User: The target is a PepSY domain-containing protein from Hyphomicrobiales.

Target sequence: MQPRAGAVRSTGETAPADLQLLCASEAATRLGTTESVLPVSSMAGPNGTYQVNLAVGSGQAVCFVDNNGIVQSVTMV

Starting nanobody: DVQLQESGGGLVQAGGSLRLSCAASGSISSFYSVGWWRQAPGKEREFVARILSSGSIRLADSVKGRFTISIDSAENTLALQMNRLKPEDTAVYYCFAFNGRTYWGQGTQVTVSS

Advisor: All structures here are modeled, and the binding effects estimated from them have not been tested by experiment.

User: Numbering the nanobody sequentially, what do S54->T and R58->Y in its CDR2 do?

Advisor: The pair is predicted to impair binding. T54 reaches target D18, and Y58 lies against target L22, N68 and G69, where the old residues contributed little. However, the binder's framework loses the W37 contact with target R30 and the R45 hydrogen bond to the target T29 backbone, which may outweigh those gains. The start remains the working design.

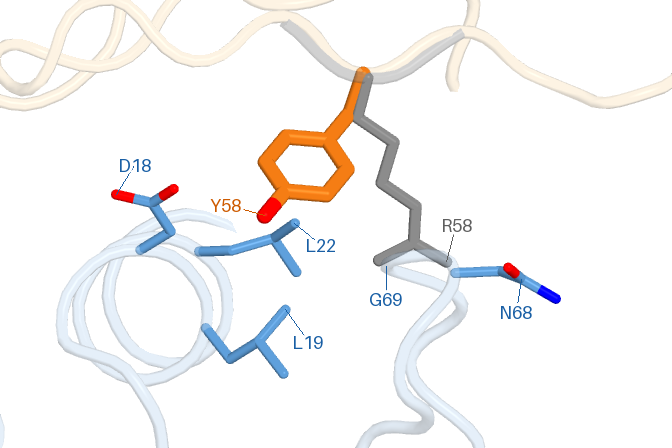
R58->Y near target L22, N68 and G69, with the old binder laid onto the new pose; close-ups show old side chains gray, new ones orange and target residues blue. These views use one predicted model apiece and draw its polar contacts as dashes; the text follows the consensus of the predictions, so the two can differ.

User: What about F98->L with R101->I in CDR3?

Advisor: This variant is expected to be a much weaker binder. F98 rested on target helix residues A24, S25 and A28, while R101 touched target S36 and hydrogen-bonded to the T34 backbone. The variant has no reliable placement, and either the missing ring or the missing polar group could be responsible.

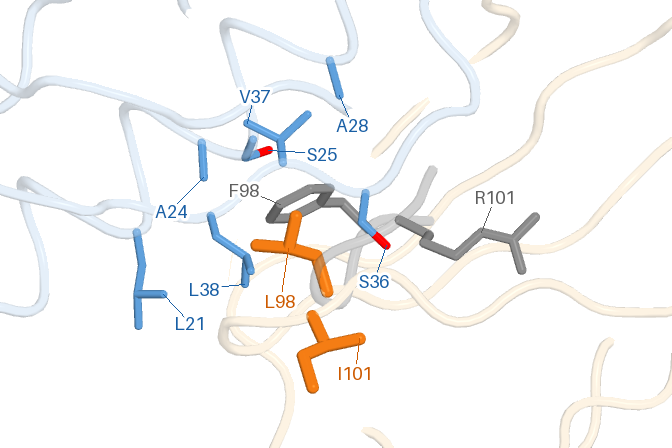
F98->L and R101->I near target A24, S25, A28 and S36.

User: And S33->A in CDR1?

Advisor: It is predicted to impair binding severely. S33 hydrogen-bonded to target S25, and the alanine variant finds no dependable binding position. Alanine drops the hydroxyl and perhaps offers too little surface in exchange.

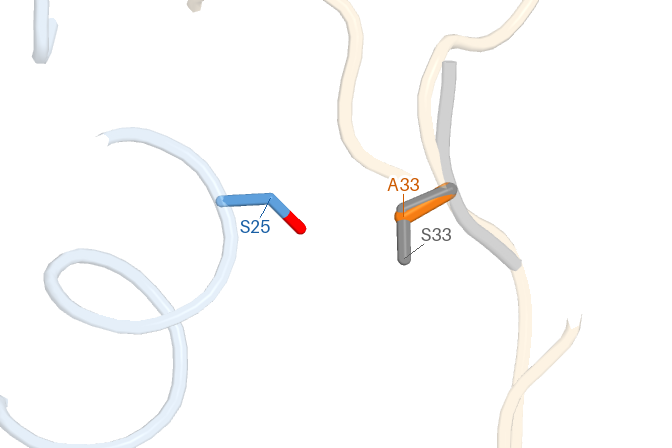
S33->A by target S25, with the variant laid onto the earlier pose.

User: How does R101->N fare?

Advisor: Predicted binding is essentially unchanged. Asparagine only grazes target T34 and S36, so arginine's hydrogen bond and closer contact there appear dispensable. The working design keeps R101.

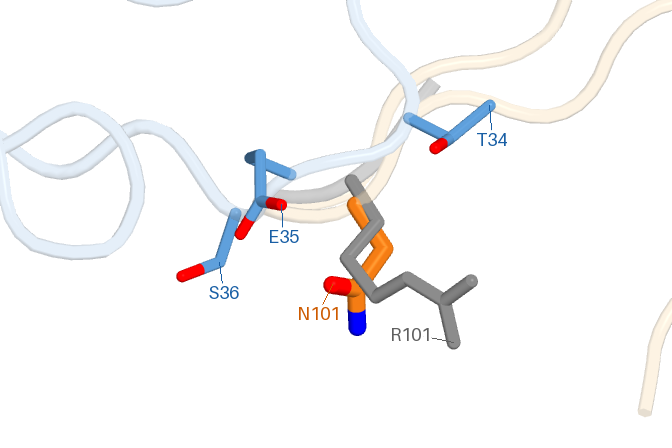
R101->N beside target T34, E35 and S36.

User: Next is S33->H with F98->V.

Advisor: A far weaker binder is expected, with no trustworthy pose. Both original residues met target S25. Histidine may crowd that spot, and valine may be too short to cover the helix as phenylalanine did, but the effects cannot be separated.

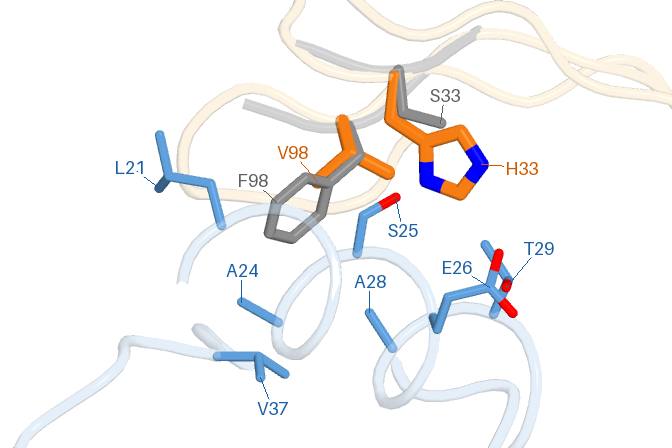
F98->V and S33->H around target A24, S25 and A28, with the variant laid onto the earlier pose.

User: What happens with R50->N in CDR2 and R101->E?

Advisor: Together they are predicted to impair binding greatly, leaving the complex uncertain. R50 only brushed target L22 and G69, while R101 lay along the target's T34 to S36 loop. Two positive charges go and a negative one arrives near target E35, so repulsion is plausible.

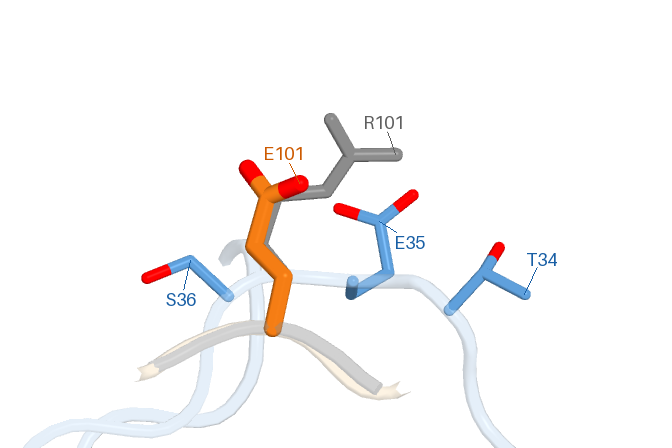
R101->E by target T34, E35 and S36, with the variant laid onto the earlier pose.

User: And R58->N with T102->S in CDR3?

Advisor: That is expected to be a weaker binder. Both positions touch the target only faintly, before and after. CDR2 gains contacts with target D18 and L22, but binder S33 and R45 lose their hydrogen bonds and W37 leaves target R30, apparently a poor trade.

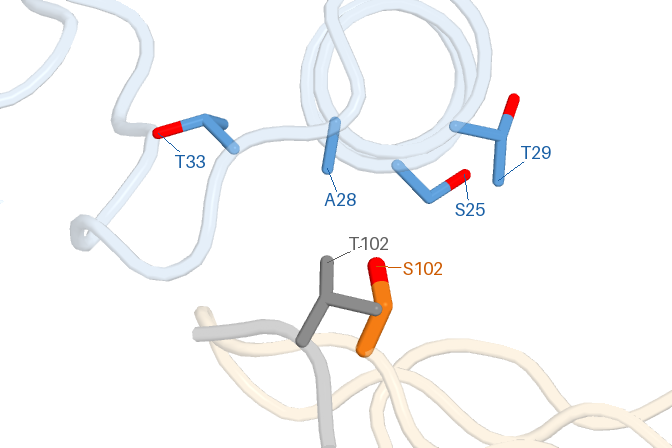
T102->S near target A28, T29 and T33.

User: What do G100->A and R101->K do in CDR3?

Advisor: They are predicted to impair binding sharply, and no convincing pose emerges. G100 made a backbone-to-backbone hydrogen bond with target V37 in a strand. Lysine preserves the charge at 101, so I suspect the added methyl disturbs this close approach, though the step does not isolate it.

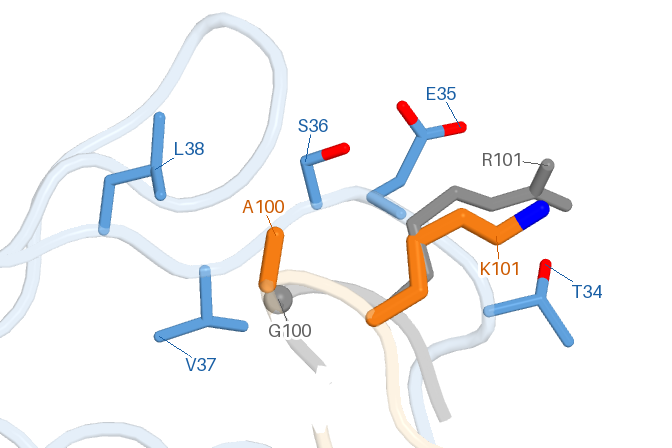
G100->A and R101->K along target T34 to L38.

User: How about L52->P in CDR2 with G100->L?

Advisor: The result is expected to be a much weaker binder, with no settled position on the target. L52 leaned on target L22, and G100 paired with V37. Proline could distort CDR2, and leucine could obstruct that pairing.

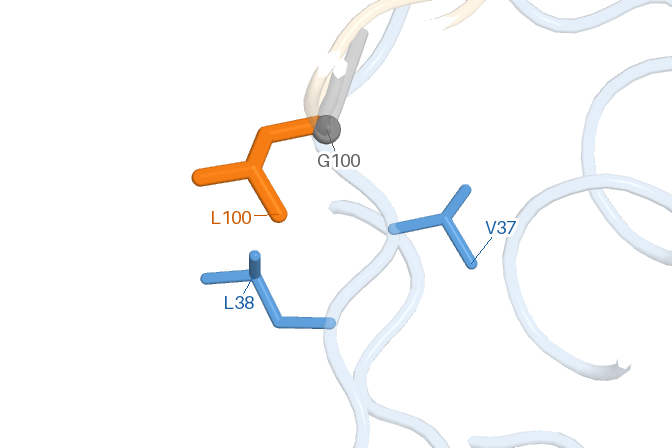
G100->L by target V37 and L38, with the variant laid onto the earlier pose.

User: What about S54->T with F98->Y?

Advisor: This pair is predicted to improve binding greatly. Y98 keeps the ring's contacts with target A24, S25 and A28 and adds a hydrogen bond to the V37 backbone, bridging helix and strand. Position 54 makes no lasting contact either way, so tyrosine is the likelier cause, although it is not tested alone. Binder S33 loses its bond to target S25. Both replacements enter the working design.

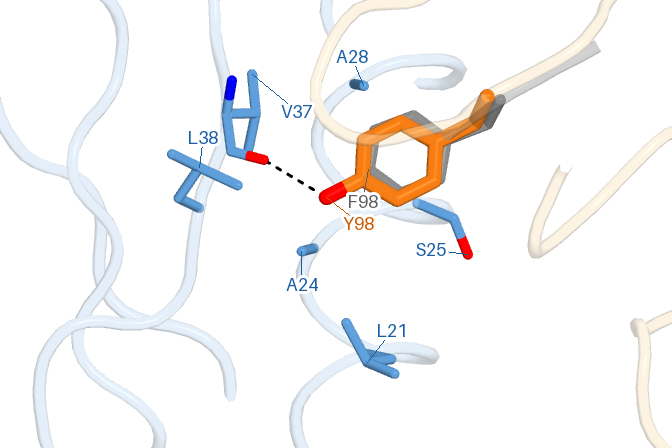
F98->Y among target A24, S25, A28 and V37.

User: From there, what do Y98->F and R101->I do?

Advisor: They are predicted to impair binding heavily, and the pose becomes unreliable. Phenylalanine cannot make the hydrogen bond to target V37, and isoleucine puts a branched, nonpolar group beside target S36, where arginine lay. Either may contribute.

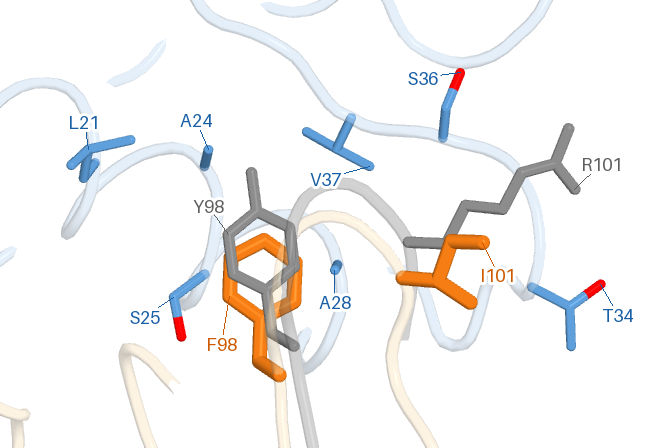
Y98->F and R101->I near target S25, S36 and V37.

User: And S33->V with Y98->D?

Advisor: Expect a far weaker binder, with no credible placement. S33 was only skimming target S25, whereas Y98 covered the helix and bonded to V37. Swapping that ring for a short, charged side chain is the more probable cause.

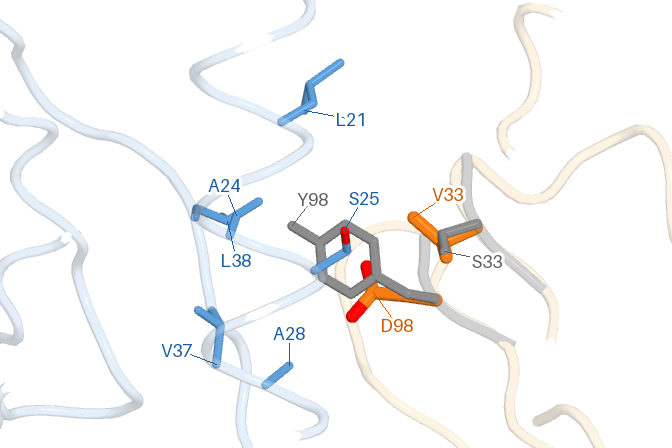
Y98->D and S33->V near target A24, S25 and V37, with the variant laid onto the earlier pose.

User: What does R58->Y do by itself?

Advisor: It is predicted to impair binding substantially. Tyrosine settles against target L22 and G69, where arginine hardly engaged, and the binder gains other contacts, including a salt bridge from R50 to target E26. Yet binder R45 loses its hydrogen bonds to the target T29 and R30 backbone, and Y98 leaves target A28. This trade does not clearly explain so large a drop.

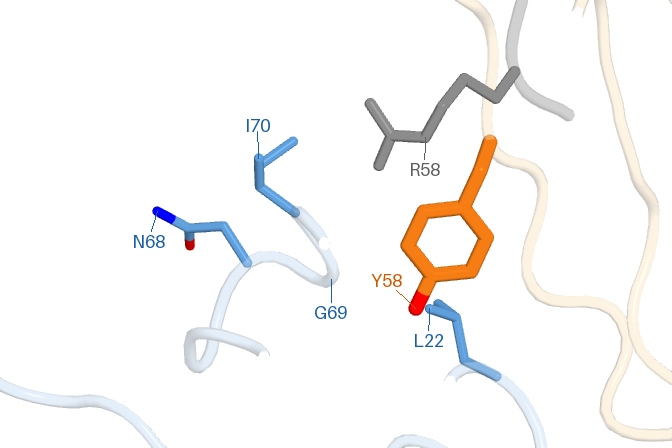
R58->Y beside target L22, N68, G69 and I70.

User: How do Y98->R and T102->H fare?

Advisor: The variant is expected to be a much weaker binder, and its pose is unresolved. Flexible, charged arginine probably cannot match the flat ring on target A24, S25 and A28. Histidine also adds bulk where T102 lightly met target T29 and its neighbors.

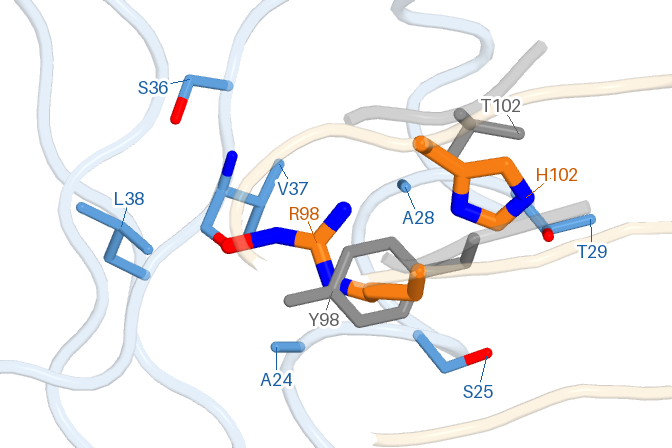
Y98->R and T102->H near target A28, T29 and V37.

User: And Y98->T with G100->P?

Advisor: Binding is predicted to be badly impaired, with no well-defined complex. Both original residues hydrogen-bonded to the target V37 backbone. Threonine is likely too short to reach it, and proline has no backbone NH to donate.

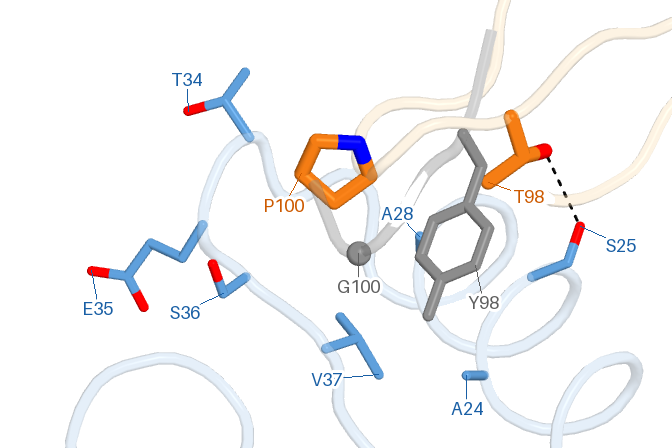
Y98->T and G100->P near target A24, S25, S36 and V37.

User: What about S33->V with R58->Y?

Advisor: This combination is expected to be a stronger binder. V33 sits against target S25, which serine scarcely reached, and Y58 contacts target L22 and hydrogen-bonds to D18. The pose shifts: binder R50 engages target L22 and E26, and L52 meets D18, while W37 and R45 give up their contacts around target R30. Since R58->Y alone was unfavorable, valine makes the difference in this background, perhaps by supporting the shifted pose. The working design takes both.

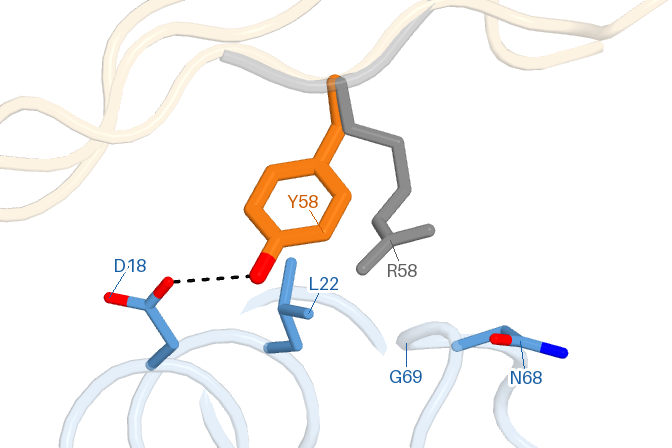
R58->Y near target D18, L22, N68 and G69, with the old binder laid onto the new pose.

User: What do R50->N and F96->A in CDR3 do now?

Advisor: They are predicted to impair binding drastically, and the binder cannot be placed reliably. Asparagine gives up the charge that paired with target E26 and probably the reach to L22. Alanine removes a ring that rested on target S25. Either loss might be enough.

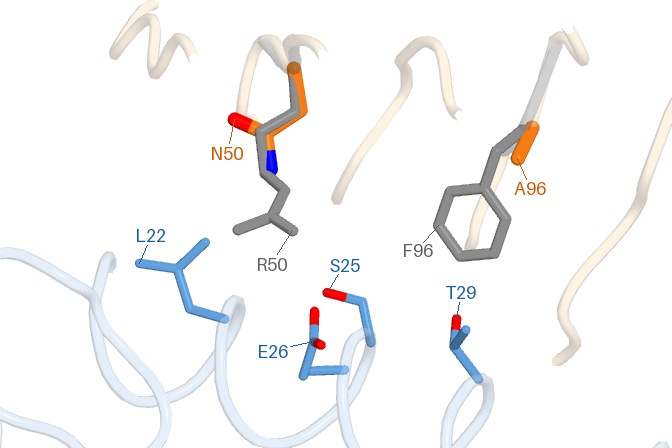
R50->N and F96->A near target L22, S25 and E26, with the variant laid onto the earlier pose.

User: And T54->I?

Advisor: A weaker binder is expected. In the working design T54 hydrogen-bonds to target D18, whereas isoleucine merely touches it. Binder V33 and Y58 gain contacts, but L52 loses target L21 and L22. The bulkier side chain may ease CDR2 away from those leucines.

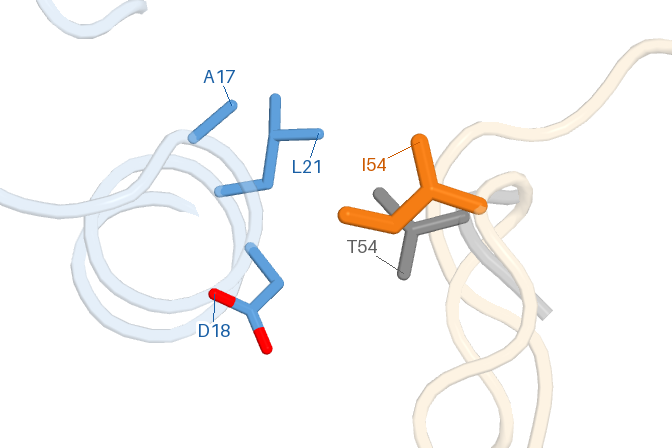
T54->I by target A17, D18 and L21.

User: What about L52->I?

Advisor: It is predicted to improve binding. Isoleucine touches the same target residues, D18, L21 and L22, but its different branching may seat the loop better. Binder V33 gains target L21, S56 gains D18 and Y58 gains L19, although T54 loses its hydrogen bond to D18. The replacement joins the working design.

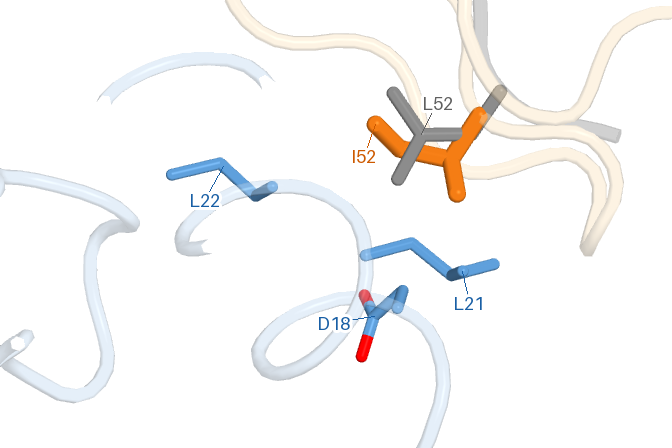
L52->I against target D18, L21 and L22.

User: Which design comes out best, and what does this target want?

Advisor: The best carries S33->V, L52->I, S54->T, R58->Y and F98->Y. It has a confidently modeled interface and is expected to be a much stronger binder than the start.

Final sequence: DVQLQESGGGLVQAGGSLRLSCAASGSISSFYVVGWWRQAPGKEREFVARIISTGSIYLADSVKGRFTISIDSAENTLALQMNRLKPEDTAVYYCFAYNGRTYWGQGTQVTVSS

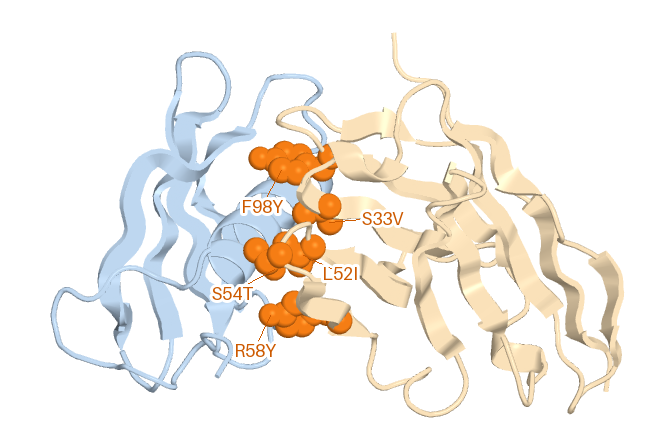
The whole final complex, with the target pale blue, the binder pale orange and side chains that differ from the start as orange spheres.

The predictions favor a binder that covers the target helix from A17 to T29 and hydrogen-bonds to the V37 backbone. In CDR3, that means tyrosine at 98 to span helix and strand, and glycine at 100 for backbone pairing. Position 101 accepts arginine or asparagine.

Along the helix, they favor branched hydrophobic residues at binder 33 and 52 against target L21, L22 and S25, with tyrosine at 58 when valine is at 33. Target D18 suits hydroxyl groups, supplied by binder S56 and Y58, and target E26 pairs with binder R50. Binder Y32, W37, F96 and W104 complete the aromatic cover.

The models argue against alanine at 33, isoleucine at 54 and tyrosine at 58 alongside S33. Nonaromatic residues at 98, any side chain at 100 and loss of R50 also look risky, though those were tried only in pairs.